Interviewer: What surface does this nanobody cover on its target, a DUF465 domain-containing protein from Verrucomicrobiota?

Target: MDLHHPILREFPEHREVIRRLKGSDDHFRNIFDEYHRLDDEIYRIEEDIDFATDQEIEELKMRRAKLKDYIYHLIRHAPPACPACDGTGFVRQDPLRFGPAA

Starting nanobody: QVQLVESGGGLVQAGASLRLSCAASGSDSDITIFRYGWYRQAPGKQRELVAAILASVGLANYADSVKGRFTISRDRAKNMVYLQMNSLKPEDTAVYYCNFIFRYGGSRFESWGQGTQVTVSS

Designer: It covers two helices and their connecting loop, where acidic side chains mingle with hydrophobic ones. Every structure and binding effect here is computed, not measured. Numbering runs sequentially along each chain, without an antibody scheme.

Interviewer: How does the opening round, L59V/I101R/R103M, fare?

Designer: In CDR2, Leu59 rests on target Glu59 and Leu60. In CDR3, Ile101 meets target Phe51, while Arg103 hydrogen-bonds to the target backbone at Asp48 and Ile49. The variant ranks far lower, with no reliable pose. Charged arginine may suit Phe51 poorly, but no substitution is isolated.

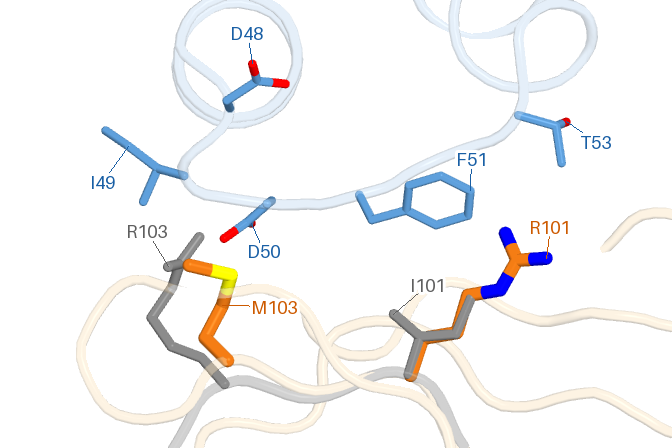
R103M and I101R overlaid on the earlier pose near target Ile49 and Phe51, with old side chains gray, new ones orange and target residues blue. Dashes in these pictures mark polar contacts in a single prediction; the description keeps to bonds found in a majority of the models.

Interviewer: What about V57M/L59P/R108L?

Designer: Alongside binder Leu59, Val57 touches target Leu38 and Glu41. Binder Arg108 salt-bridges target Asp48, hydrogen-bonds to the loop backbone and lies against Phe51. Predicted binding is much weaker, and placement is uncertain. Proline might distort CDR2, while leucine cannot replace arginine's polar bonds.

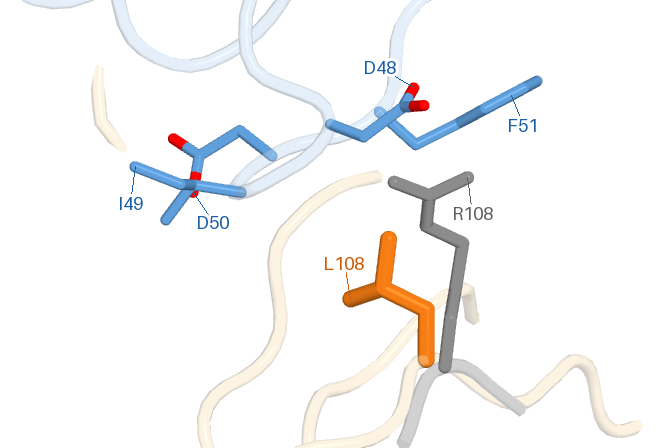
R108L overlaid on the earlier pose near target Asp48 and Phe51.

Interviewer: And A52Y/S56D/L59I?

Designer: Binder Ala52 grazes target Glu56, binder Ser56 brushes target Arg37 and Glu41, and Leu59 meets target Leu60. The trio is predicted to destabilize the complex greatly. No convincing pose emerges, though aspartate could be repelled by Glu41.

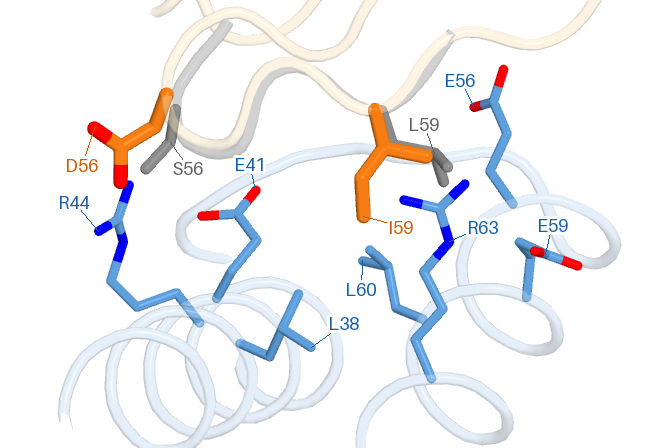
L59I and S56D overlaid on the earlier pose near target Glu41 and Leu60.

Interviewer: What does R108Y do alone?

Designer: It replaces the arginine bonded to target Asp48 and Asp50, and ranks far lower. The pose is unresolved, but an aromatic ring apparently cannot compensate for the charged group.

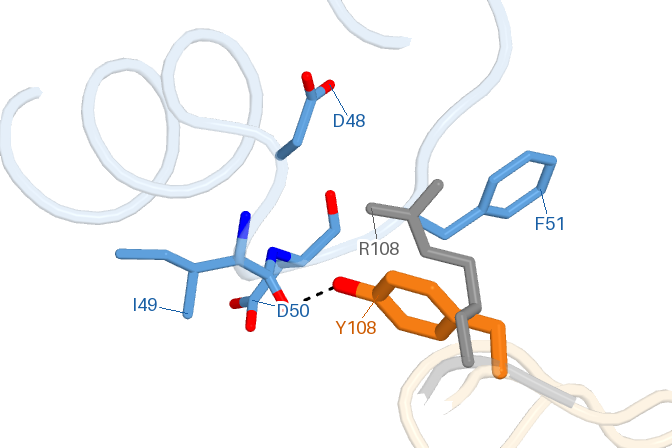
R108Y beside target Asp48, Asp50 and Phe51.

Interviewer: How about F34T/L54N/L59I?

Designer: Phe34 in CDR1 touches target Asp50. Leu54 in CDR2 nestles against target Ala52, Glu56 and Leu60, sharing that leucine with binder Leu59. These substitutions are predicted to diminish binding sharply, leaving no dependable pose. Lost hydrophobic packing is a plausible cause.

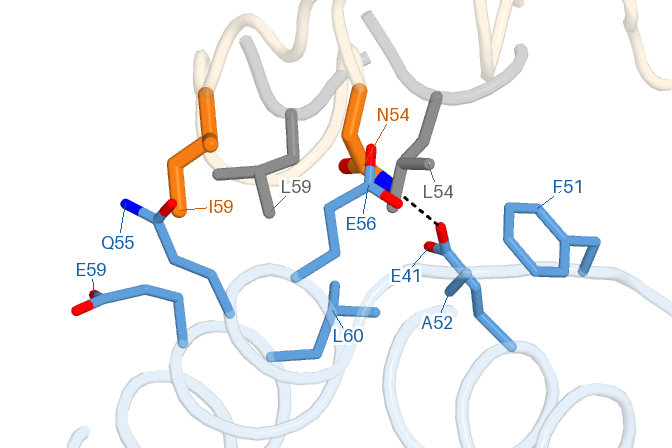
L54N and L59I near target Ala52, Glu56 and Leu60.

Interviewer: And R108L by itself?

Designer: The original arginine engages target Asp48, Asp50 and Phe51. With leucine, predicted binding is weaker. It keeps the Phe51 contact but loses the polar bonds, which probably explains the drop. Binder Asn61 also stops packing against target Glu56.

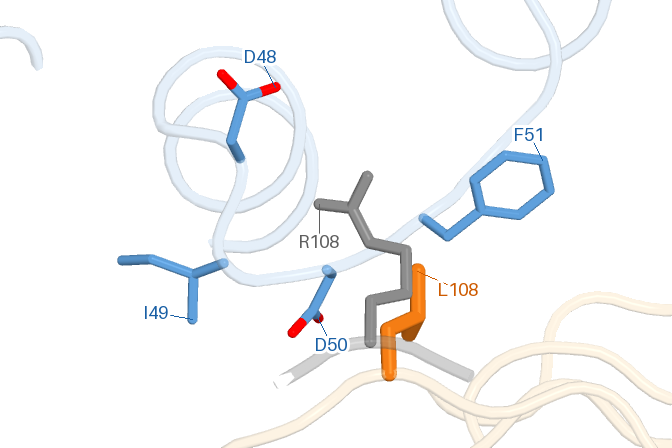
R108L beside target Asp48 and Phe51.

Interviewer: What happens with L54V/N61L/R103Q?

Designer: Binder Leu54 touches target Leu60, Asn61 hydrogen-bonds to target Glu56, and Arg103 holds the target loop's backbone. This round ranks much lower, without a trustworthy pose. Valine's shorter reach and leucine's nonpolar side chain may both contribute.

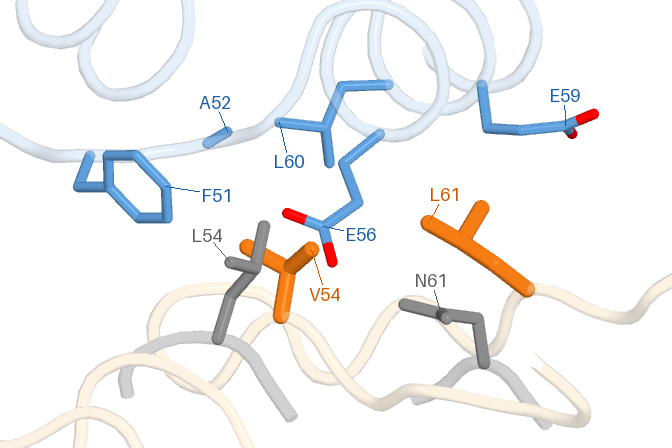
L54V and N61L near target Glu56 and Leu60.

Interviewer: And A52Q/L54H/S56I?

Designer: Binder Ala52 and Ser56 only skim the surface, whereas Leu54 sits against target Ala52, Glu56 and Leu60. Predicted binding is far weaker. The new contacts are uncertain, but polar histidine may fit that partly hydrophobic patch badly.

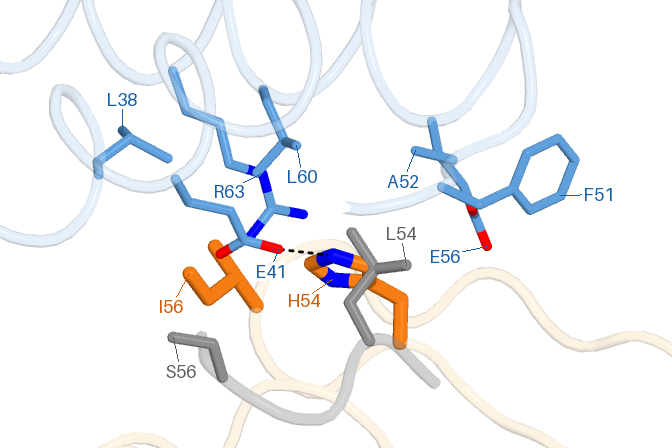
L54H and S56I near target Glu41, Ala52 and Leu60.

Interviewer: What comes of A52R/N61D/R103K?

Designer: Binder Ala52 and Asn61 adjoin target Glu56, and Arg103 contacts target Asp48 and Ile49. The combination is predicted to destabilize the complex severely, with no clear pose. Aspartate facing Glu56 could introduce repulsion.

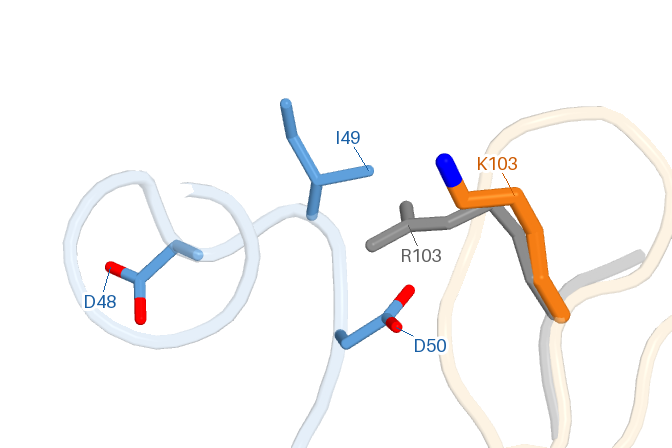
R103K overlaid on the earlier pose near target Asp48 and Ile49.

Interviewer: And R35T/S56D/N61Y?

Designer: Arg35 in CDR1 leans on target Phe51 and salt-bridges target Glu56, Asn61's partner, while Ser56 lies near target Glu41. The variant ranks far lower and cannot be placed reliably. Removing a positive charge and adding a negative one probably suits this acidic surface poorly.

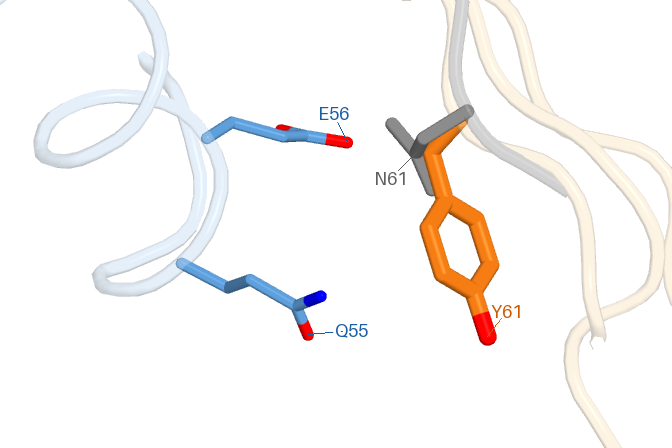
N61Y overlaid on the earlier pose near target Gln55 and Glu56.

Interviewer: What does R103G do?

Designer: It removes the side chain that touches target Ile49 and hydrogen-bonds to the loop backbone. This is predicted to boost binding, so the variant replaces the starting sequence as the working design. Gly103 makes no lasting contact, but binder Phe34 now reaches target Phe51. The contacts alone hardly explain the gain; perhaps glycine lets CDR3 settle more comfortably.

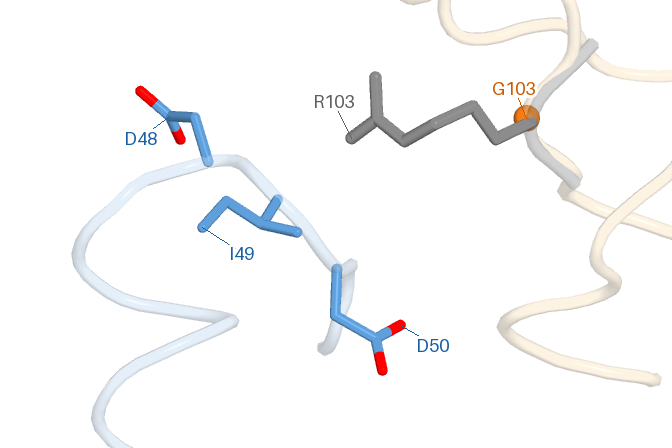
R103G near target Asp48, Ile49 and Asp50.

Interviewer: And F34L/S56R/I101H on that background?

Designer: Here Phe34 touches target Asp50 and Phe51, Ser56 hydrogen-bonds to target Glu41, and Ile101 meets target Phe51. Predicted binding is stronger, and all three substitutions join the working design.

Leu34 keeps the Asp50 contact and His101 keeps Phe51. Arg56 salt-bridges target Asp40, Glu41 and Asp50, though it also lies against the target's like-charged Arg44. Binder Arg108 gains packing with target Asp48, while Arg35 loses packing with target Glu56 but retains its salt bridge. The new bridges plausibly help, although no round separates the three substitutions.

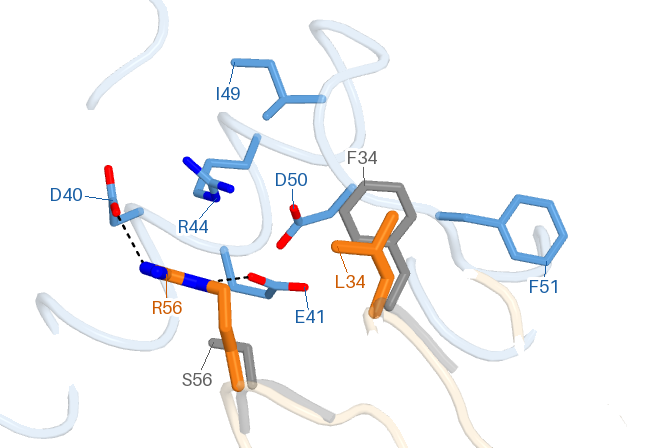
S56R and F34L near target Asp40, Glu41, Arg44 and Asp50.

Interviewer: How does L34N/R56S/V57T compare?

Designer: Leu34 touches target Asp50, Arg56 bridges the acidic cluster, and Val57 meets target Leu38 and Glu41. The variant ranks far below the working design. Asn34 adds a hydrogen bond to target Phe51's backbone and Thr57 bonds to Glu41, but Ser56 makes only glancing contact. Binder Leu54 trades target Ala52 for Glu41, and Arg108 loses its Asp48 packing. The added bonds seemingly cannot repay the lost salt bridges and packing.

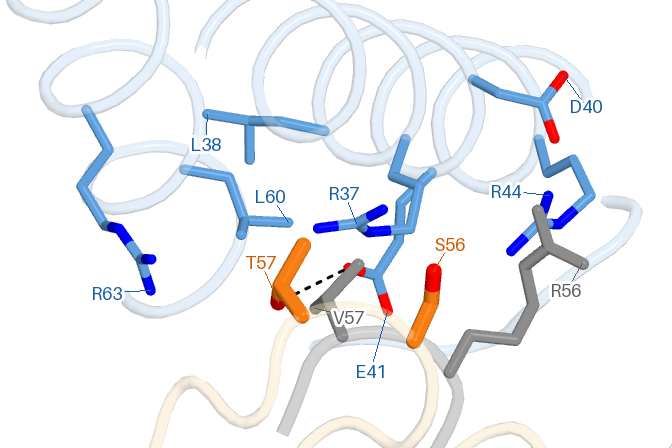
R56S and V57T near target Leu38, Asp40 and Glu41.

Interviewer: What about L34Y/R35G/H101Y?

Designer: These binder positions cover target Asp50 and Phe51, with Arg35 also bridging to target Glu56. The substitutions are predicted to diminish binding greatly, and no credible pose results. Glycine cannot form that bridge, and two tyrosines might crowd the target loop.

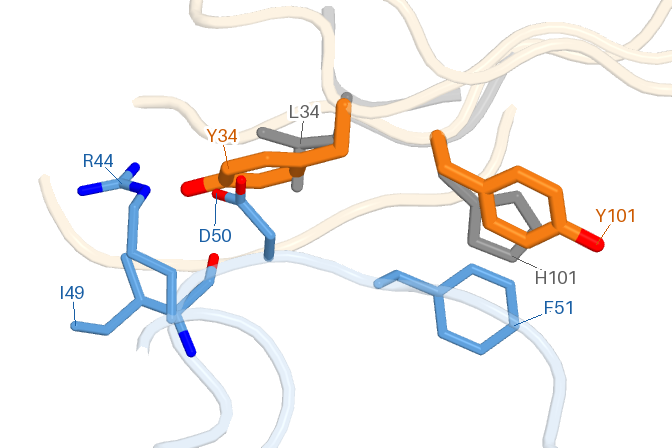
L34Y and H101Y overlaid on the earlier pose near target Asp50 and Phe51.

Interviewer: And R35L/R56L/V57N?

Designer: The two arginines pair with target Asp40, Glu41, Asp50 and Glu56, while Val57 covers target Leu38. Predicted binding is much weaker, with the arrangement unresolved. Losing charge complementarity is a likely contributor.

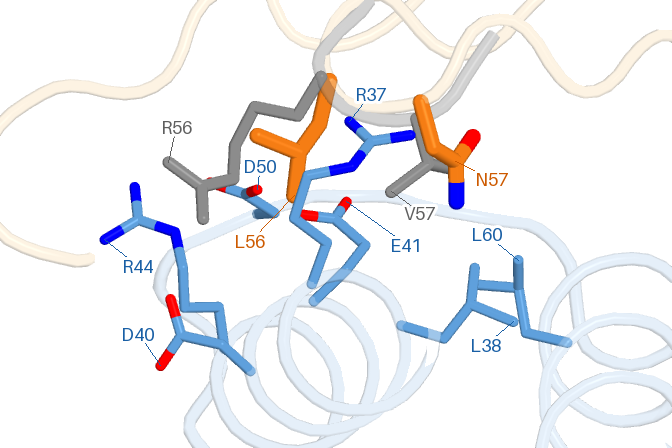
R56L and V57N overlaid on the earlier pose near target Leu38 and Glu41.

Interviewer: How does R108I fare?

Designer: In the working design, Arg108 rests against target Asp48 and Phe51. Isoleucine ranks far lower and yields no dependable pose. As with tyrosine and leucine, the missing reach and charge may matter.

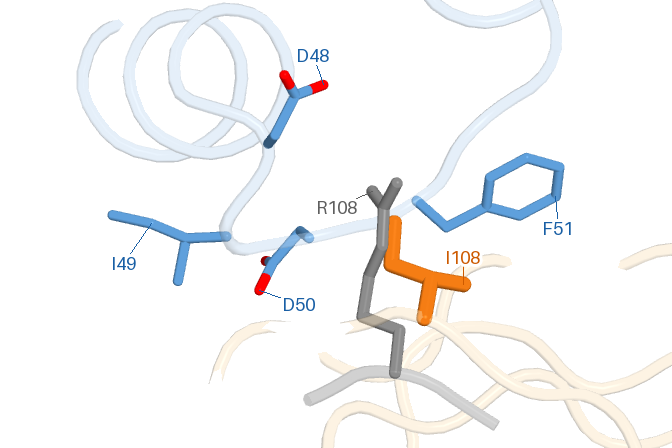
R108I overlaid on the earlier pose near target Asp48 and Phe51.

Interviewer: And V57I/L59T/R108Q?

Designer: Val57 meets target Leu38 and Glu41, Leu59 now spans target Glu56, Glu59, Leu60 and Arg63, and Arg108 lines the target loop. This round is predicted to destabilize the complex greatly. Contacts are uncertain, but threonine's smaller hydrophobic surface and glutamine's lack of charge could both hurt.

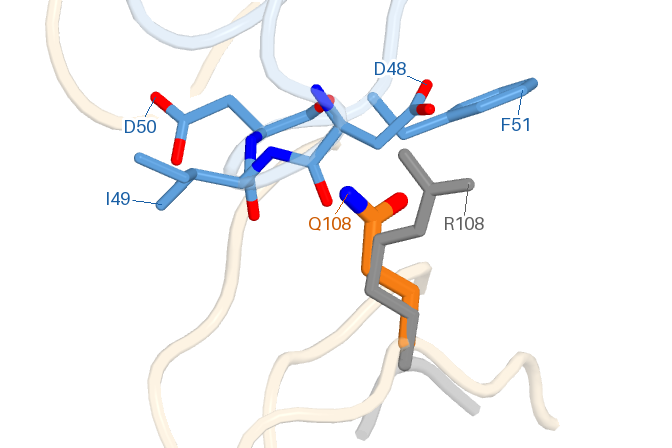
R108Q overlaid on the earlier pose near target Asp48 and Phe51.

Interviewer: Which design ranks highest overall?

Designer: The one carrying F34L/S56R/I101H/R103G. It ranks far higher than the start, with moderate confidence in its predicted interface.

Its sequence: QVQLVESGGGLVQAGASLRLSCAASGSDSDITILRYGWYRQAPGKQRELVAAILARVGLANYADSVKGRFTISRDRAKNMVYLQMNSLKPEDTAVYYCNFHFGYGGSRFESWGQGTQVTVSS

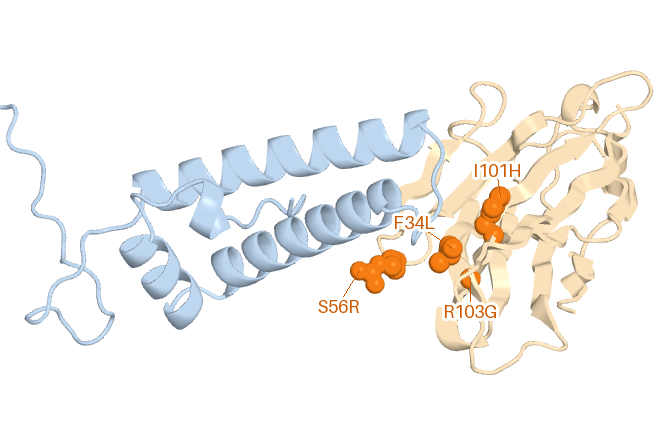
The whole final complex, with the target pale blue, the binder pale orange and side chains differing from the start as orange spheres.

Interviewer: So what does this target want from a binder?

Designer: The predictions favor long, positive side chains around a hydrophobic patch. That means binder Arg35 facing target Glu56, Arg56 among target Asp40, Glu41 and Asp50, and Arg108 beside target Asp48 and Phe51. In CDR2, they favor keeping Leu54, Val57 and Leu59 over target Leu38 and Leu60, with Asn61 hydrogen-bonding to target Glu56. Binder Leu34 and His101 cover the target loop, while glycine is preferred to arginine at 103.

They disfavor replacing the three contact arginines, adding acidic residues at binder positions 56 or 61, and making the CDR2 leucines smaller or polar. Only positions 103 and 108 are changed alone, so the other preferences are inferred from combined substitutions and modelled contacts.